# Minibinder variants against Mobilization protein

Target, Mobilization protein (possibly a single domain): MITNIEKAQQRVKELEEKLKQAKALKQKVEARAKAAENKQKRAYDTRRKILVGAAILAKVERGEWPKDKMLEMMNQQLTRADDRLLFDLPAVKETGS

Starting minibinder: SEDDLDAVLDEDDLENAIDGYEEALDIVPKGGKSEKDIKQAIKVLKKAKKNPMSVKDILKEYKSNTGIVAFIFFRSILILIVRQRRASQ

All structures were predicted, and every outcome came from comparing modelled interfaces rather than from measurement.

## 1. A70S, Q84Y and S88G

The starting design served as the reference. In its helix 5, Ala70 lay against target Leu57, Gln84 touched target Arg42 and hydrogen-bonded to Asp45, and Ser88 hydrogen-bonded to that arginine. The modelled interface deteriorated with these replacements. Tyr84 kept only the Arg42 contact, Gly88 held none, and Ser70 merely grazed Leu57. The lost hydrogen bonds and looser packing may both have contributed.

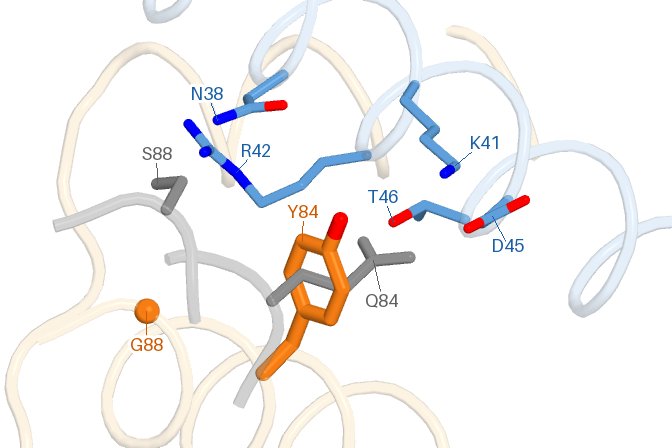
Q84Y and S88G near target Arg42 and Asp45, with old side chains gray, new ones orange and target residues blue. These views use one predicted model apiece and draw its polar contacts as dashes; a bond that most other predictions lack is treated as absent in the text.

## 2. A24V and R75L

Binder Ala24 (helix 2) had brushed target Ile50, Leu51 and Ala54, while Arg75 (helix 5) had brushed target Leu86. Predicted affinity fell sharply. The mutant could not be placed confidently on the target, so no contacts were available to explain the result.

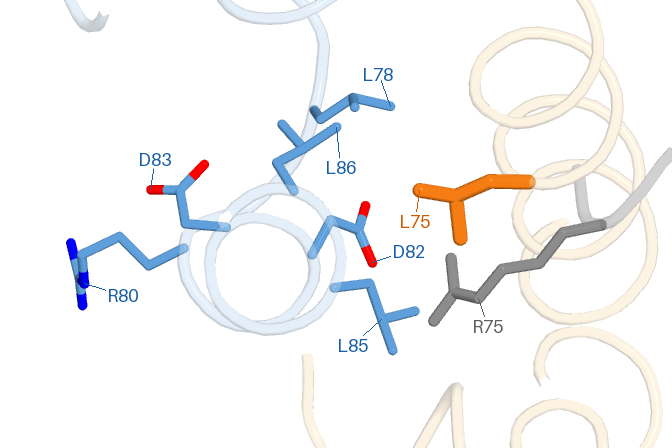
R75L with target Asp82, Asp83 and Leu86.

## 3. V69L and L80S

In binder helix 5, Val69 had rested against target Leu57 and Met70, and Leu80 against target Lys49. The mutant was superior by the score and became the reference. Leu69 kept the same partners, Ser80 hydrogen-bonded to Lys49, and binder Phe73 gained contact with Leu57. Fuller hydrophobic packing, a polar partner for the lysine, or both could account for the gain.

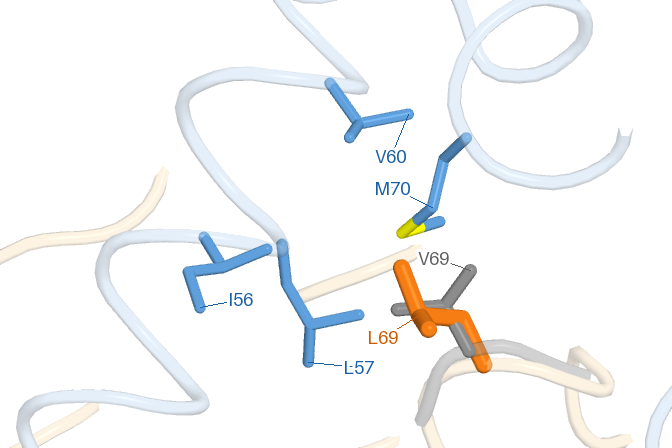
V69L among target Ile56, Leu57, Val60 and Met70.

## 4. S34A and I77L

Binder Ser34 (helix 3) had bonded to target Glu61 through both backbone and side chain, and Ile77 (helix 5) had contacted target Lys49 and Ile50. Predicted affinity was essentially unchanged, and the reference stayed. Ala34 retained the backbone bond, while Leu77 also reached target Thr46. Binder Asn16 lost its hydrogen bonds, suggesting that these and the serine hydroxyl were dispensable.

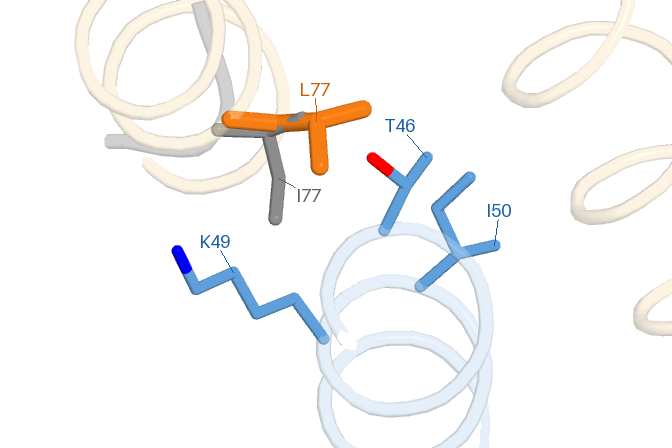
I77L beside target Thr46, Lys49 and Ile50.

## 5. N16D, S34A and I77L

This mutant combined the previous pair with a replacement of binder Asn16 (helix 2), which hydrogen-bonded to target Arg47 and the Ala43 backbone in the reference. The modelled interface held level, so none was adopted. Asp16 formed a salt bridge with target Lys39, and binder Asp12 switched from that lysine to target Arg42. Comparison with mutant 4 suggested that N16D itself was roughly neutral, exchanging one polar arrangement for another.

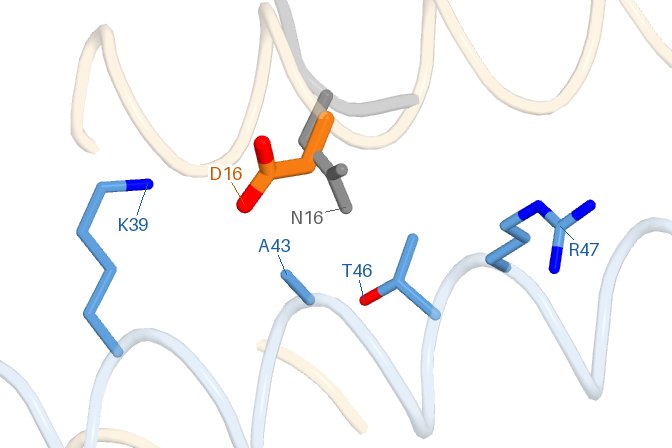
N16D near target Lys39, Ala43 and Arg47.

## 6. Y21I and L69Q

Binder Tyr21 (helix 2) had leaned on target Ile50, and Leu69 on target Leu57 and Met70. The predicted effect was negative. Ile21 preserved its contact, but Gln69 only skimmed its partners, and binder Ala70 and Phe73 lost contact with target Leu57 and Ile56, respectively. A polar amide in this hydrophobic patch was the likelier cause.

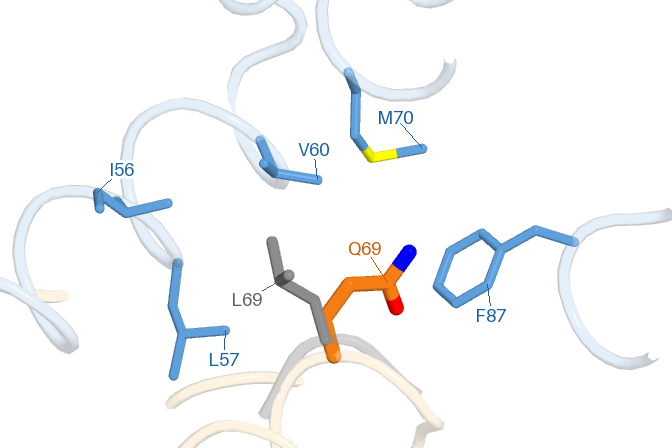
L69Q facing target Leu57, Met70 and Phe87.

## 7. D19S and Q84N

In the reference, binder Asp19 (helix 2) formed a salt bridge with target Arg47, and Gln84 engaged target Arg42 and Asp45. The replacements made no appreciable difference to predicted binding and were dropped. Asn84 reproduced the glutamine's contacts, including the Asp45 hydrogen bond. Ser19 hardly reached Arg47, so that bridge seemed expendable, perhaps because binder Glu23 also paired with the arginine.

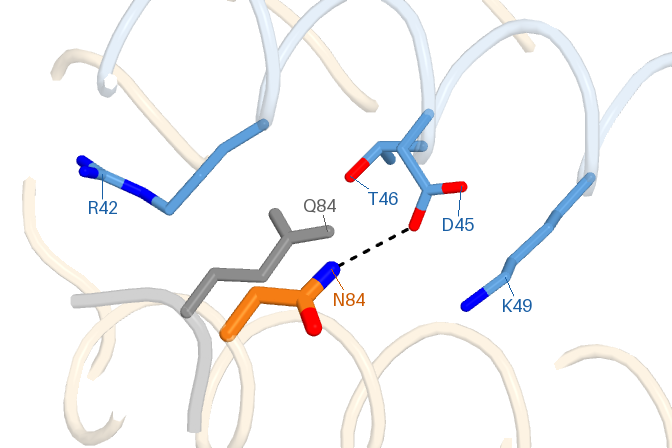
Q84N near target Arg42 and Asp45.

## 8. N16D, I72F and S76K

Binder Asn16 had bonded to target Ala43 and Arg47. In helix 5, Ile72 had touched target Leu86 and Phe87, while Ser76 had no stable partner. The modelled interface improved, and this mutant became the reference, retaining V69L and L80S.

Phe72 extended the contact to target Leu78 and Asp83. Lys76 formed a salt bridge with Asp83 despite the nearby positive charge of target Arg80, whereas Asp16 only touched Ala43. Since N16D had looked neutral earlier, the gain probably came from the larger hydrophobic ring, the new charge pair, or both.

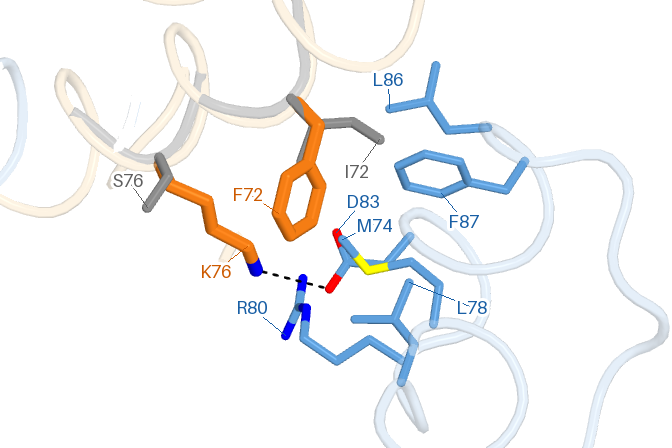
I72F and S76K with target Leu78, Arg80, Asp83, Leu86 and Phe87.

## 9. E23L and A70E

Binder Glu23 (helix 2) had paired with target Arg47 and touched Leu51, and Ala70 had sat against target Leu57. This combination was predicted to diminish binding. Leu23 contacted Arg47 without a salt bridge, and Glu70 remained against Leu57. Placing a carboxylate beside that leucine may have been costly, although the replacements were not tested separately.

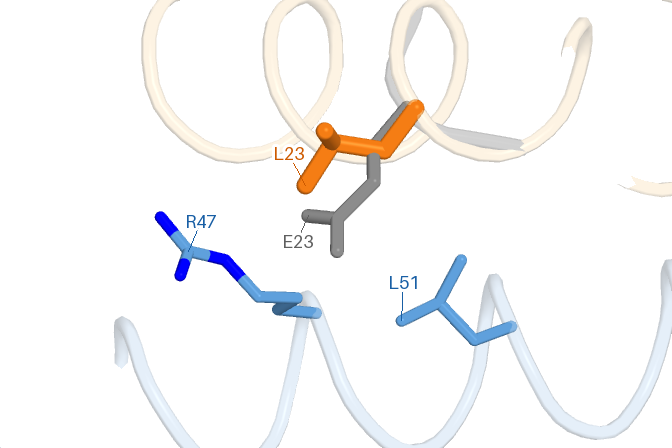
E23L beside target Arg47 and Leu51.

## 10. A24Y, R75E and Q84E

Binder Ala24 had lightly touched target Ile50, Leu51 and Ala54. Arg75 by now formed a salt bridge with target Asp83, and Gln84 lay against target Arg42 and Asp45. The mutant was far inferior by the score.

Glu75 and Glu84 paired with target Arg80 and Lys49, respectively, but also sat near the like charges of Asp83 and Asp45. Tyr24 contacted Ile50 and Ala54, while binder Ile27 and Val28 lost packing on the same target helix. Charge repulsion and crowding by the tyrosine were both plausible causes.

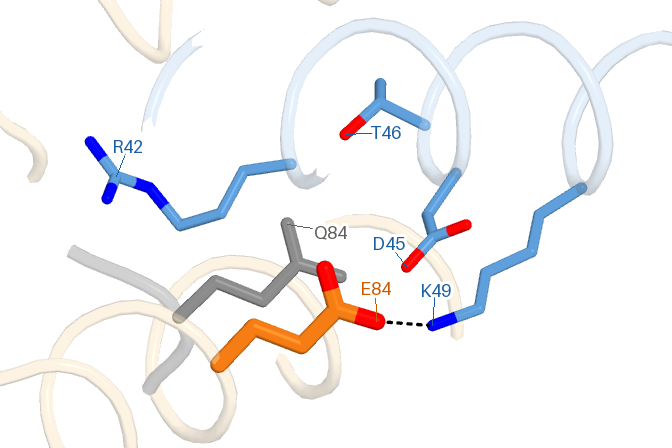
Q84E among target Arg42, Asp45 and Lys49.

## 11. Y21W, A24S and S34V

Binder Tyr21 had contacted target Ile50, Ala24 had grazed the surface around it, and Ser34 had bonded to target Glu61. Predicted affinity neither rose nor fell noticeably, leaving the reference in place. Trp21 and the still small Ser24 kept their predecessors' contacts. Val34 retained the backbone bond and nestled against target Leu57 and Glu61, again suggesting that the serine hydroxyl was optional.

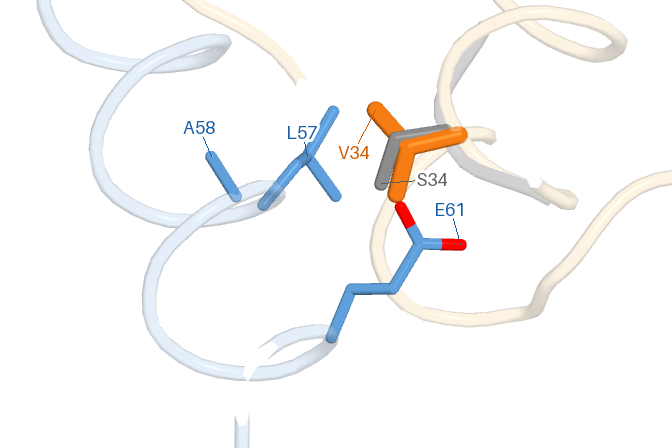
S34V next to target Leu57, Ala58 and Glu61.

## 12. Y21S, F72H and S80P

Binder Tyr21 had covered target Ile50, Phe72 had contacted target Leu78, Asp83, Leu86 and Phe87, and Ser80 had hydrogen-bonded to target Lys49. The modelled interface deteriorated markedly. Ser21 and Pro80 scarcely reached their partners, and the more polar His72 kept only Leu78 and Phe87. Beyond the lost contacts, proline may have strained helix 5, since it lacks a backbone hydrogen-bond donor.

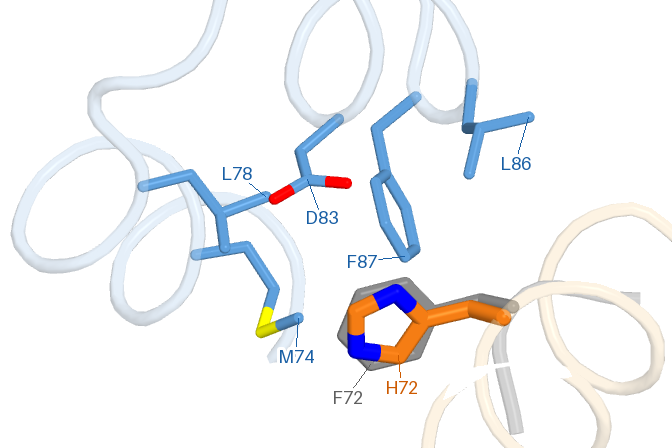
F72H with target Leu78, Asp83, Leu86 and Phe87.

## 13. A17Y, F72R and R85D

Binder Ala17 (helix 2) had brushed target Thr46 and Ile50, Phe72 had occupied the patch around target Phe87, and Arg85 (helix 5) had lain against the like-charged target Arg42. The predicted effect was strongly negative. Tyr17 contacted Ile50, and Asp85 paired with Arg42, but binder Asp12 and Asp13 lost their bridges to it. Arg72 abandoned the hydrophobic patch for target Asp88, a trade that probably cost more than the salt bridge returned.

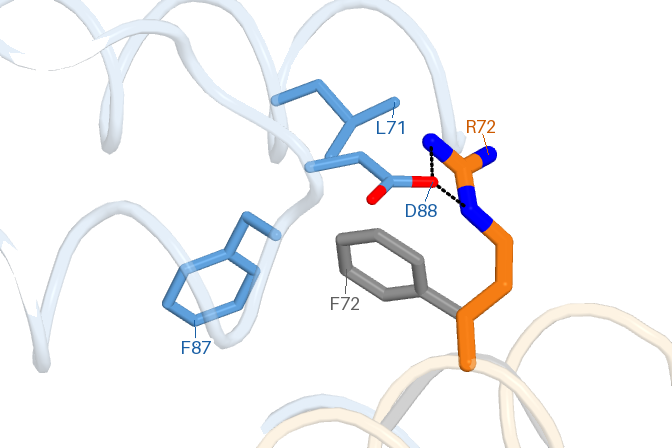
F72R near target Leu71, Phe87 and Asp88, with the old binder laid onto the new pose.

## 14. E23I and I38L

Binder Glu23 had engaged target Arg47 and Leu51, while Ile38 (helix 3) had only skirted target Ala54. The mutant was comparable to the reference by the score and was not kept. Ile23 touched Arg47, and Leu38 remained peripheral. Losing the Glu23 salt bridge apparently mattered little, which pointed to A70E as the likelier liability in mutant 9.

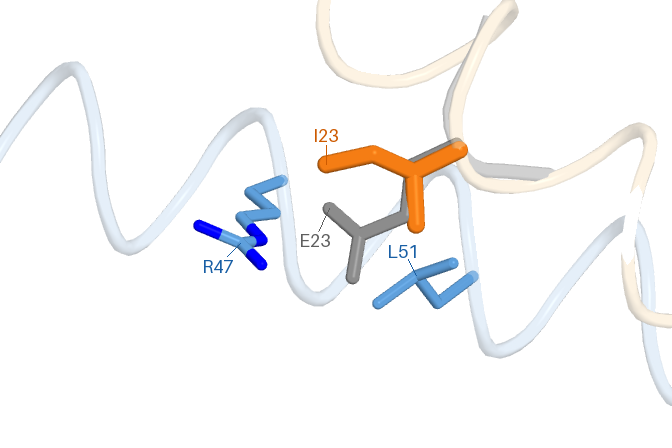
E23I beside target Arg47 and Leu51.

## 15. S34I, A70K and F72I

Binder Ser34 had bonded to target Glu61, Ala70 had met target Leu57, and Phe72 had spanned target Leu78, Asp83, Leu86 and Phe87. Predicted affinity dropped steeply. Ile34 behaved like the tolerated Val34, but Lys70 made only slight contact with Leu57, and Ile72 retained Phe87 alone. Removing the ring and putting a charge beside the leucine were the more probable causes.

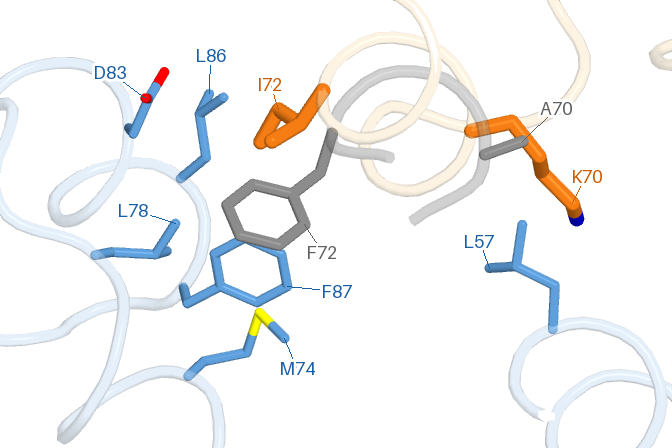
F72I and A70K with target Leu57, Leu78, Leu86 and Phe87.

## 16. F73Q and K76Y

In binder helix 5, Phe73 had lain across target Gly53, Ile56 and Leu57, and Lys76 had paired with target Asp83. The mutant proved inferior by the score. Gln73 hydrogen-bonded to the Gly53 backbone but lost Ile56, while Tyr76 gave up the salt bridge and touched target Lys49. The new contacts apparently failed to replace the ring's packing and the charge pair.

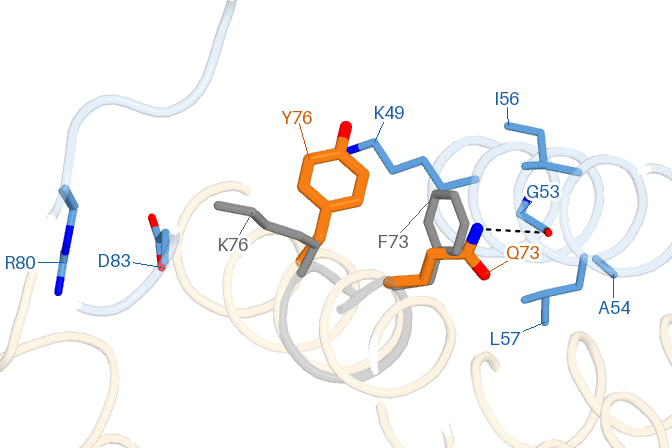
F73Q and K76Y near target Lys49, Gly53, Ile56, Leu57 and Asp83.

## 17. Y21F, L69W and R85K

Binder Tyr21 had touched target Ile50, Leu69 had fitted among target Leu57, Met70 and Phe87, and Arg85 had rested against target Arg42. These replacements were predicted to diminish binding. Phe21 kept its contact, while Lys85 stayed near the arginine's charge without packing against it. Trp69 reached target Met74 but left Leu57, suggesting that its bulk suited the site less well than leucine.

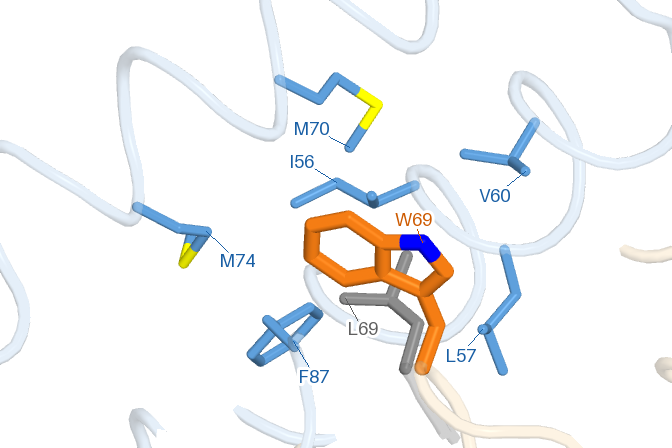
L69W among target Leu57, Met70, Met74 and Phe87.

## 18. D16Y, G32D and R75K

Binder Asp16 had touched target Ala43, Gly32 (the loop before helix 3) had brushed target Glu61, and Arg75 had paired with target Asp83. Predicted affinity fell. Tyr16 still met Ala43, Lys75 switched to target Asp82, and binder Pro29 lost contact with target Ala58 and Glu61. Replacing a flexible glycine with an acid near Glu61 may have unsettled the loop, though no replacement was isolated.

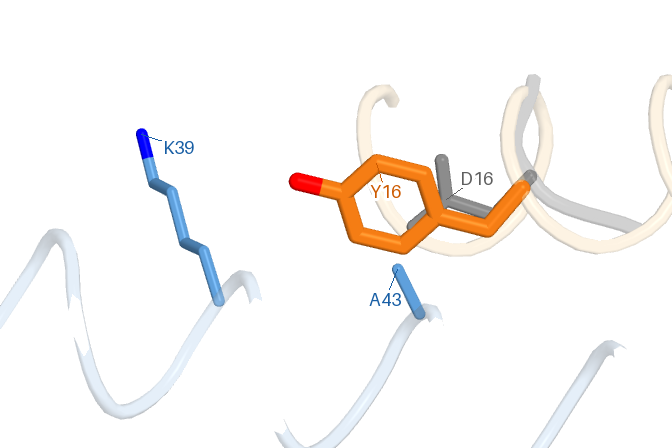
D16Y beside target Lys39 and Ala43.

## What the predictions favor

Mutant 8, carrying N16D, V69L, I72F, S76K and L80S, was the best design overall. It was far superior to the start by the score, and its interface was predicted with confidence.

Final sequence: SEDDLDAVLDEDDLEDAIDGYEEALDIVPKGGKSEKDIKQAIKVLKKAKKNPMSVKDILKEYKSNTGILAFFFFRKILISIVRQRRASQ

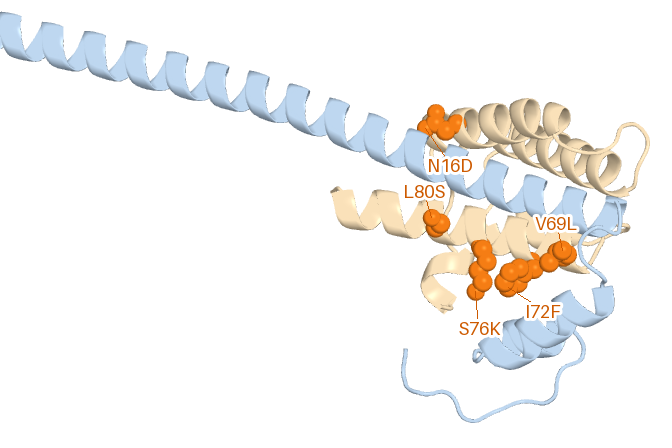
The whole final complex, with the target pale blue, the binder pale orange and side chains that differ from the start as orange spheres.

The predictions favored a hydrophobic core on binder helix 5: leucine at 69 against target Leu57, Met70 and Phe87, alanine at 70, phenylalanine at 72 against target Leu78, Leu86 and Phe87, and phenylalanine at 73 over target Gly53, Ile56 and Leu57. Binder Tyr21, Ile27, Val28 and Pro29 added packing along the target helix from Ile50 to Ala58.

Around this core, the preferred pattern was binder Arg75 and Lys76 facing target Asp83, Ser80 bonding to target Lys49, and a neutral amide at 84 beside target Asp45. Binder positions 16, 19, 23 and 34 appeared more forgiving.

The features to avoid, inferred from mutants with several replacements each, were polar or charged side chains at binder positions 69, 70, 72 and 73, tryptophan at 69, anything larger than serine at 24, proline within helix 5, and acids facing target Asp45, Glu61 or Asp83.